Client: How does a small helical binder grip a site where nonpolar side chains lie among charged groups and exposed loop backbone? The target is a HotDog ACOT-type domain-containing protein from Bacteroidota, possibly just one domain of it.

Target sequence: MNREEIPQGAVLQYIKDNYLGKVVTGSRSPAGNWMSFTLEAIDKGKATISLEVKHDMTNPYGNIHGGMMALVMDEVIGWAVVSLDTNNHYTSLNLNVDFLYAIKEGDRLRATSEVVRAGKKIIHVECRVYDMQDRLLGKATSNLIVTGMKPVDGDYKVAN

Starting minibinder: STRPERLARMRRALKLAIRLVLKRMAESGGEDAEDGANATEEAVERMGERVQAYLLGLKPIFEN

Predicted complex (target, then binder):
């Protein structure tokens, strides 16, 4: 490492110091802040969040909407990627989801993501979501690609 | 709080995390131990600026 390069682990350490164990509300993800998730665990290439299913996340039957499950998975995947300290920005190429079991408003879930492979351009991540009794609610894979795009101040970033 | 105040708090928190990592490097005896031990406060400030820019979405143009 040259004299002034960012030391490996600085981003991960910052996340641990400021977000671990807390309900995350100050991130640059408005959807993530809205979810009111707690960052339960983070290490290089791995992250775990938990949240309570809100009324506004449910379908007419009171079950968490599949789209909301996918949003949770995408969020925790993002935390696993940022924990790699690559100093790159990424965008998702895909999110492939298997919905296995639904839970209701007021129930809690726990979502865990893990980087399976981090190449020069592409990162492959998997994610699993459980209820508090360790029943598997869903699982996903995602490929993310390095990009030159950046979030805009005060606006949503341009998605892929 | 105001946006400048939030950014300043973020910068201070980033520098604290950087100092902790540098201290661990200096204490490890590994290949990067000398880099951790020799970092100046000015270098920590520049590291903090770079990490903050990355987290706020700024990227060096020449990488893409």
């Amino acid at each position: 490492m040259n004299r002034e390069e960012i030391p490996q682990g600085a981003v991960l350490q910052y996340i641990k110091d400021n977000y671990l164990g807390k309900v995350v509300t100050g991130s640059r993800s408005p959807a993530g802040n809205w979810m009111s998730f707690t960052l339960e665990a983070i290490d290089k290439g791995k992250a775990t969040i938990s949240l309570e299913v809100k009324h506004d996340m449910t379908n007419p039957y009171g079950n968490i909407h599949g789209g909301m499950m996918a949003l949770v998975m995408d969020e925790v995947i993002g935390w696993a990627v940022v924990s790699l300290d690559t100093n790159n920005h990424y965008t998702s190429l895909n999110l492939n989801v298997d919905f296995l079991y639904a839970i209701k408003e007021g129930d809690r879930l726990r979502a865990t993501s893990e980087v399976v492979r981090a190449g020069k351009k592409i990162i492959h991540v998997e994610c699993r979501v459980y209820d508090m009794q360790d029943r598997l609610l869903g699982k996903a894979t995602s490929n993310l690609i390095v990009t030159g795009m950046k979030p805009v101040d005060g606006d949503y970033k341009v998605a892929n | 709080s105001t946006r400048p105040e939030r950014l300043a708090r973020m910068r201070r928190a980033l520098k604290l995390a950087i100092r902790l990592v540098l201290k661990r490097m200096a204490e490890s005896g590994g290949e990067d131990a000398e880099d951790g031990a020799n970092a100046t406060e000015e270098a920590v400030e520049r590291m903090g600026e770079r990490v903050q820019a990355y987290l706020l979405g700024l990227k060096p143009i020449f990488e893409n």

Consultant: It has to cover nonpolar surface without leaving polar groups cut off from water and unpaired. The structures and outcomes here are all computed rather than measured, with each binding effect predicted from the modelled interface. Each trial is compared with the reference, the best design up to that point.

Client: What does L20→H + L55→E + N64→H do to the starting design?

Consultant: Binder L20, in helix 1, rests against target Q13, and L55, in helix 3, against target Y14. N64, in the tail, has no regular partner. The variant is far less likely to bind, by the model, and has no reliable placement. A carboxylate against the tyrosine ring may be costly, but the three substitutions aren't separated.

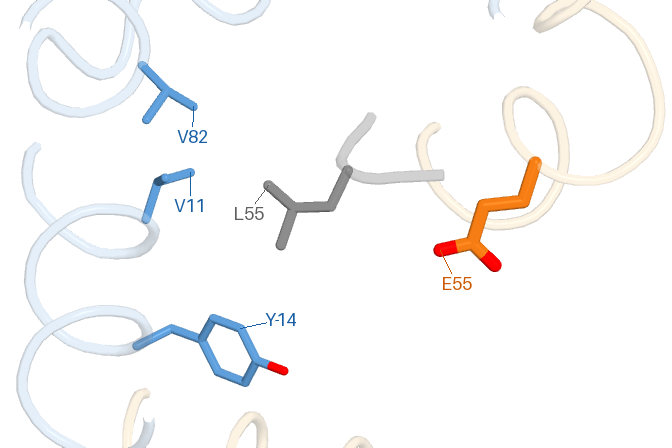
L55→E is shown with the old side chain in gray, the new one in orange, and target V11, Y14 and V82 in blue. Throughout, dashed lines are the polar contacts of just the one model drawn; the text counts only contacts that most of the models share.

Client: And A17→T + V21→A?

Consultant: Both sit in helix 1, where A17 meets target Q13 and Y14, and V21 meets target P7 and Q13. The calculation strongly disfavors the pair and gives no trustworthy complex. Threonine may crowd a snug spot, alanine may leave a gap, or both.

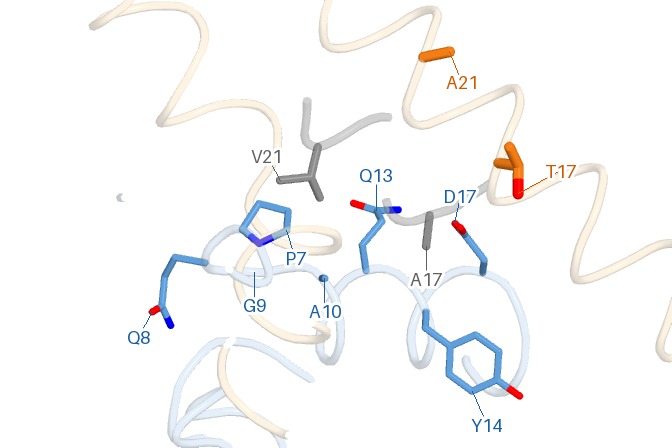
A17→T + V21→A is shown near target P7, Q13 and Y14.

Client: What about R46→M alone?

Consultant: R46, in helix 3, lies against target E4 and forms a salt bridge with it. Methionine is predicted to destabilize the complex severely, leaving the binder's position uncertain. It can mimic arginine's hydrocarbon stem but has no charge, so losing that attraction is the likely cause.

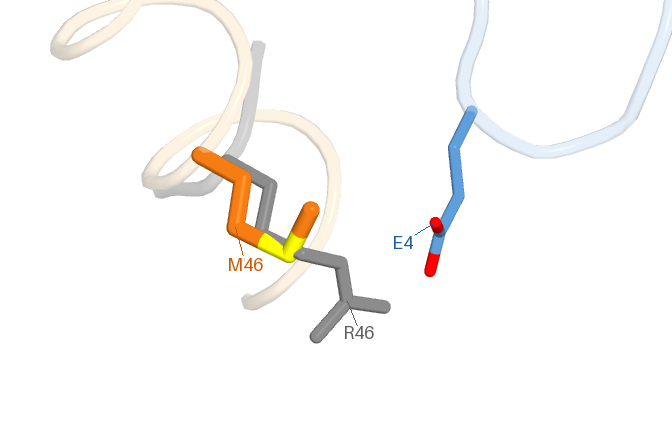
R46→M is shown beside target E4.

Client: How does I61→G fare?

Consultant: I61 is in the binder's tail and makes no lasting contact. This variant is expected to be a stronger binder and becomes the reference. Glycine finds no steady partner either, so the contacts don't explain the gain. Perhaps the tail settles more easily without the branched side chain.

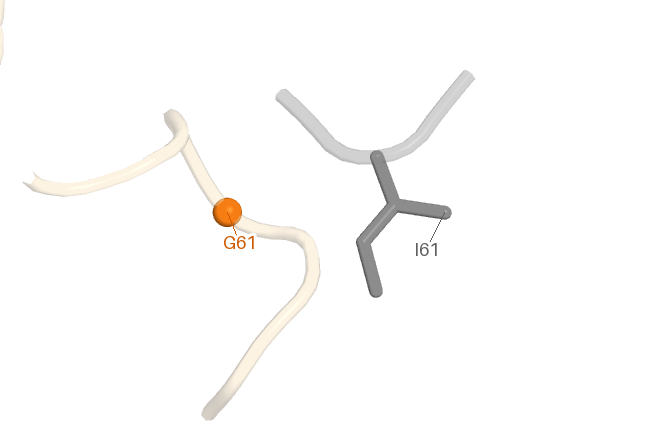
I61→G is shown in close-up on the binder.

Client: What happens with Y54→Q?

Consultant: Y54, in helix 3, nestles among target V11, N87, N88 and H89, and hydrogen-bonds to the N88 backbone. By the model, binding becomes much less likely, and no dependable arrangement emerges. Glutamine can form hydrogen bonds, but probably cannot replace the broad, rigid surface of the ring.

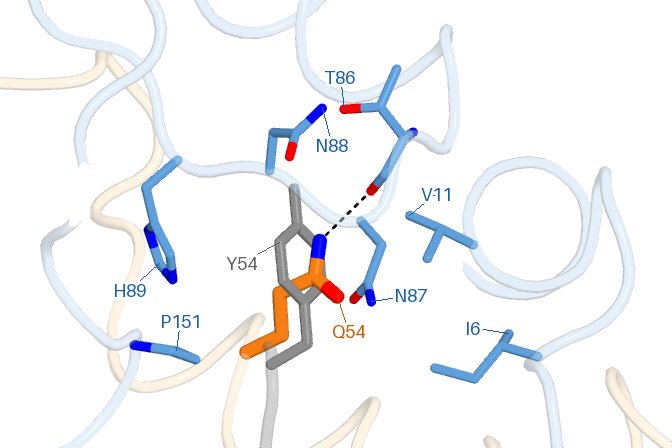
Y54→Q is shown among target V11, N87, N88 and H89.

Client: And L14→I?

Consultant: Binder L14, in helix 1, leans on target Y14. The calculation favors isoleucine, so it is carried forward. It touches the same tyrosine, leaving the reason unclear, though branching nearer the backbone might adjust the fit against the ring.

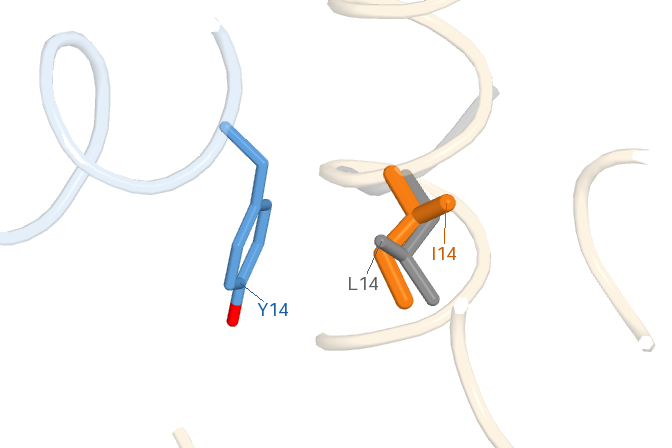
Binder L14→I is shown next to target Y14.

Client: What does V51→S do?

Consultant: V51, in helix 3, makes a nonpolar contact with target I6. The serine variant is expected to be a far weaker binder and cannot be placed with confidence. A small hydroxyl-bearing side chain presumably covers that isoleucine poorly and is costly to take out of water.

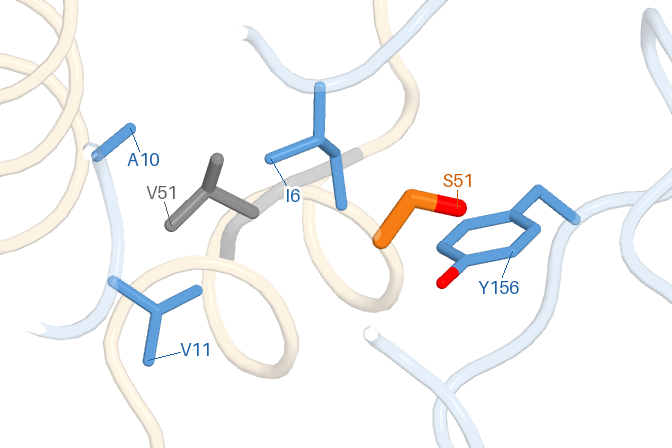
V51→S is shown near target I6, A10 and V11.

Client: How about I18→L + R46→N + Y54→I?

Consultant: I18, in helix 1, only grazes target P7 and A10. Binder R46 pairs with target E4, while Y54 holds target V11 and the N87 to H89 loop. The combination is heavily disfavored by the calculation, with no convincing bound structure. It removes both a charge and a ring whose separate replacements are already damaging, so it says little about position 18.

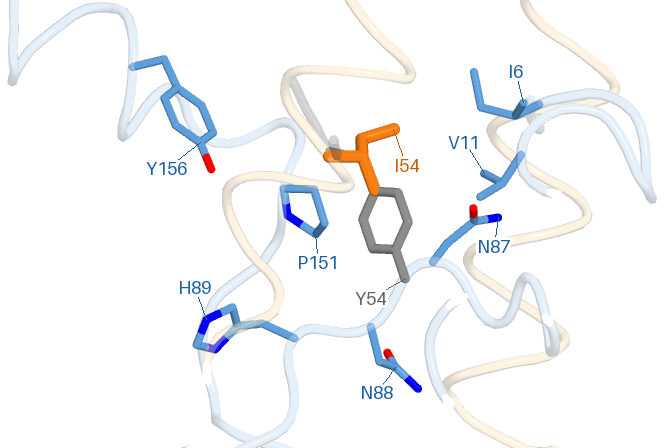
Y54→I is shown with target V11, N87, N88 and H89.

Client: What comes of L20→K + N64→T?

Consultant: Binder L20 touches target Q13, and N64 now brushes target Y14, N18 and Y19. The pair is predicted to stabilize the complex, and both enter the reference. K20 keeps the Q13 contact and adds a salt bridge to target D17, while T64 has no consistent partner. Lysine plausibly helps by packing with its stem and pairing with its tip, though its effect isn't isolated.

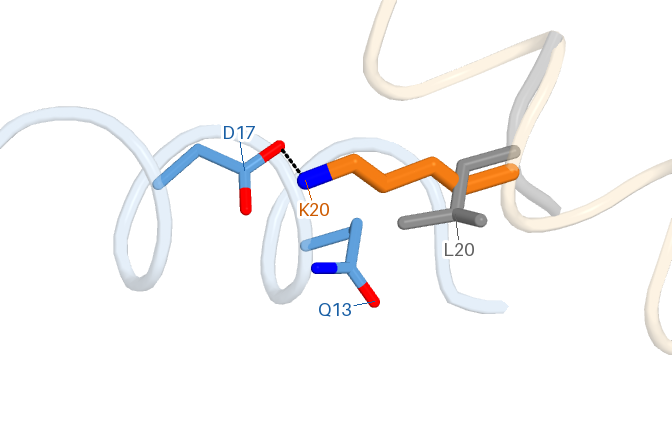
L20→K is shown beside target Q13 and D17.

Client: And S28→A + Y54→W + G61→F?

Consultant: Binder S28, in helix 1, has no regular contact, Y54 sits against target V11 and the N87 to H89 loop, and G61 skims target R28 and S29. This variant is less likely to bind, by the model. W54 retains tyrosine's contacts and adds target V82, F61 grazes target S92, and A28 stays unengaged. The binder shifts, bringing V21 and L22 onto target P7 and R46 into a salt bridge with target E4. Extra contacts need not mean a better fit, and either larger ring could be displacing the binder.

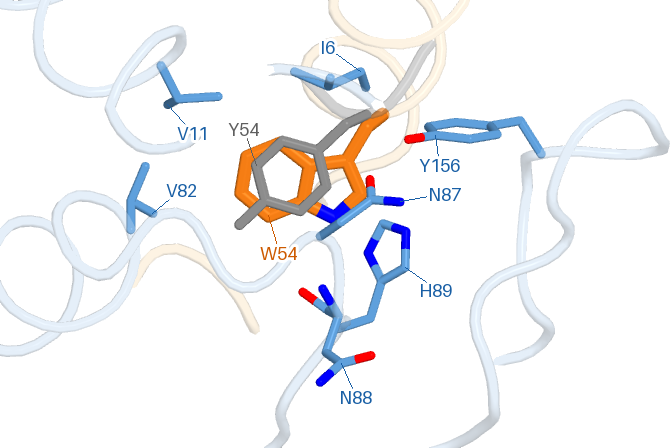
Y54→W is shown among target V11, V82, N88 and H89.

Client: What about V21→M + A53→S?

Consultant: Binder V21 rests on target Q13, and A53, in helix 3, has no steady partner. A much weaker binder is expected. M21 meets target G9 instead and the binder moves, while S53 remains out of contact. Methionine may be too long here, although serine could also weaken its helix.

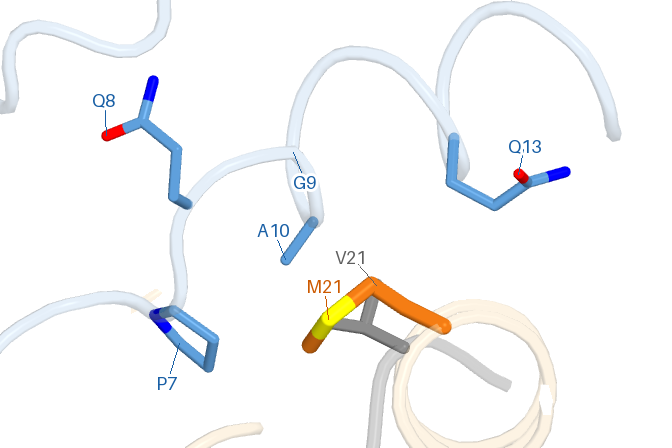
V21→M is shown near target P7, G9 and Q13.

Client: How does V21→F + L56→W do?

Consultant: Besides V21 at target Q13, this changes L56 in helix 3, whose backbone hydrogen-bonds to target R28. The pair is predicted to destabilize the complex greatly, with no reliable placement. Every replacement of V21 so far, smaller or larger, occurs in a losing variant. That suggests a size preference, but each comes with a second substitution.

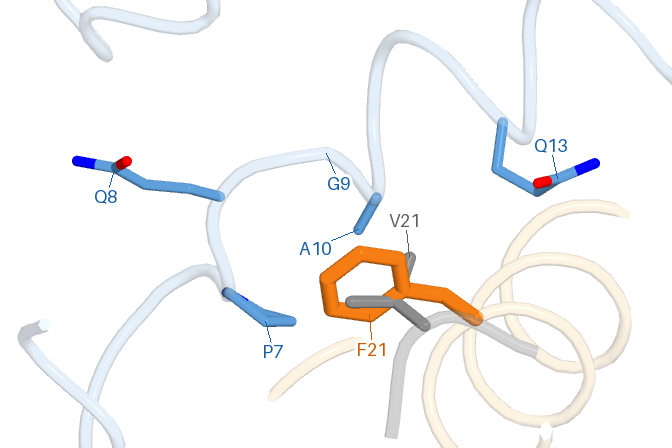
V21→F is shown with target P7, G9, A10 and Q13.

Client: And V51→M + K59→S + G61→P?

Consultant: Binder V51 contacts target I6. In the tail, K59 lightly touches target S29, and G61 both R28 and S29. Predicted binding is essentially unchanged, so the reference stays. M51 spans target I6, A10, V11 and Y14, S59 has no lasting contact, and P61 brushes target E75 and W79. Binder V21, L22 and R46 also pick up target A10, P7 and E4, respectively. A flexible nonpolar side chain seems tolerated at 51, though opposing effects could be cancelling.

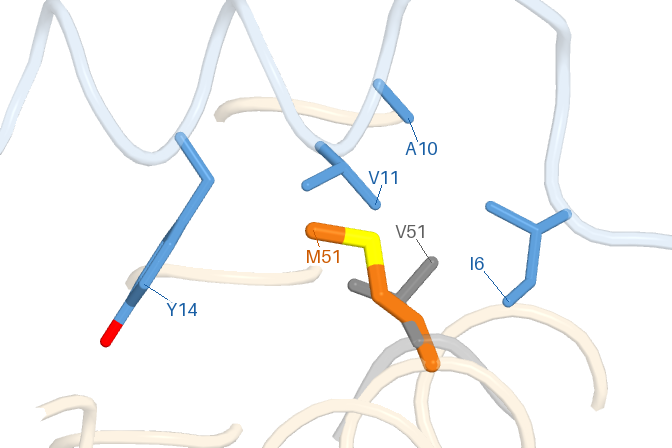
V51→M is shown beside target I6, A10, V11 and Y14.

Client: What does V51→Y + G61→Y give?

Consultant: Again, V51 starts against target I6 and G61 near target R28 and S29. The calculation disfavors this variant by a wide margin. Y51 reaches the same residues as methionine and hydrogen-bonds to the backbone of target A10 and V11, while Y61 keeps glycine's faint contacts. Binder V21, Y54 and L55 gain contacts, but M47 loses target P7 and R50 loses target I6. The rigid ring at 51 may pry those neighbors away, though Y61 could share the blame.

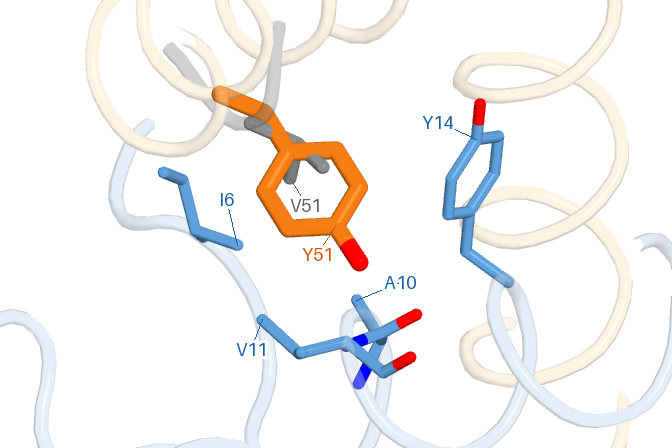
V51→Y is shown beside target I6, A10, V11 and Y14.

Client: What happens with M47→R?

Consultant: M47, in helix 3, lies against target P7. By the model, this variant is less likely to bind. Arginine still meets P7 and hydrogen-bonds to the backbone of target E4, but the binder shifts, with L22 also reaching P7. The nonpolar proline ring probably suits an uncharged neighbor better.

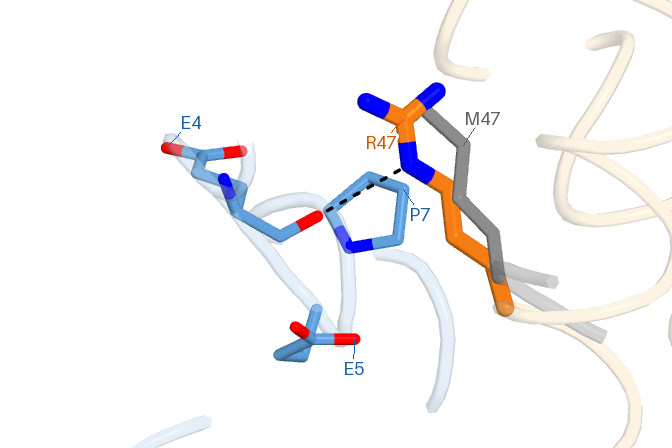
M47→R is shown near target E4, E5 and P7.

Client: And A43→D + L58→A + T64→N?

Consultant: Binder A43, in helix 3, and T64 have no regular partners, while L58, in the tail, sits against target V82 and H89. This variant is expected to be a stronger binder, and all three substitutions are kept. D43 forms a salt bridge with target R3, A58 only skims V82 and H89, and N64 brushes target Y14, Y19 and G26. Binder K59 gains a salt bridge to target D74 and a hydrogen bond to target S92, and P60 settles on target G78. The new charge pair may help, as may a tail reseated around the smaller alanine, but their shares are unknown.

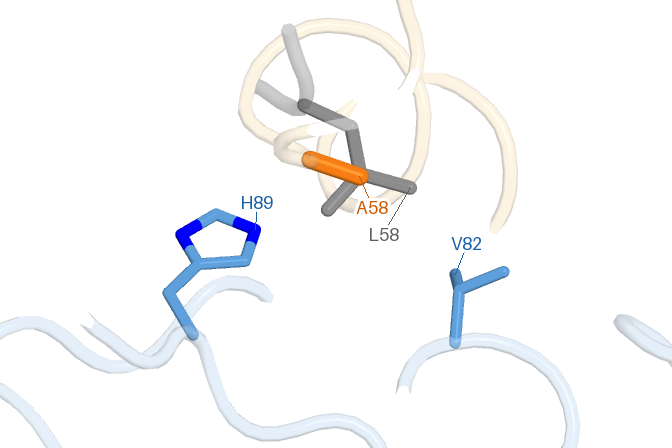
L58→A is shown next to target V82 and H89.

Client: Which design comes out best overall?

Consultant: That one, which is far more likely to bind than the start, by the model. It carries L14→I + L20→K + A43→D + L58→A + I61→G, with position 64 back at asparagine.

Final sequence: STRPERLARMRRAIKLAIRKVLKRMAESGGEDAEDGANATEEDVERMGERVQAYLLGAKPGFEN

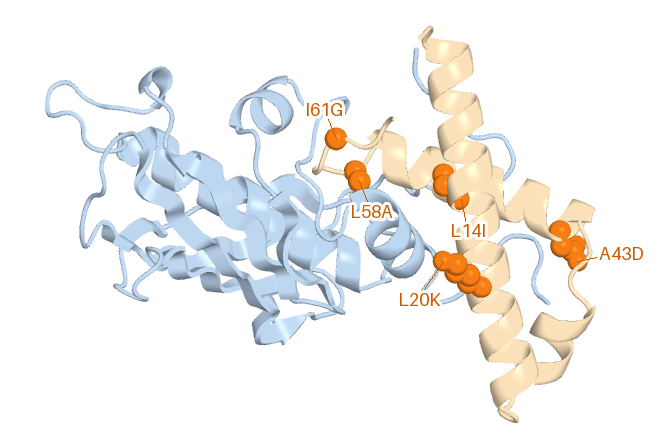
The whole final complex is shown with the target in pale blue, the binder in pale orange, and side chains that differ from the start as orange spheres.

Client: So what does this target want from a binder?

Consultant: The predictions favor a closely fitted nonpolar center. Binder A13, I14, A17 and L55 cover target Y14, V21 meets target Q13, and M47 and V51 cover target P7 and I6. Tyrosine is preferred at 54, where it combines ring packing with a hydrogen bond to the target N88 backbone.

Around that center, the favored designs match charges, with binder K20 facing target D17 and D43 facing target R3. Binder R46 looks worth keeping, although its salt bridge is absent from the final model. The preferred tail has small residues at 58 and 61, with K59 reaching target D74, and P60 and F62 lying against target W79 and V82.

The predictions argue most directly against methionine at binder position 46, arginine at 47, serine at 51 and glutamine at 54. Less certainly, since these come in combinations, they discourage resizing V21, putting an acid at 55, or adding aromatic bulk at 51 or 61.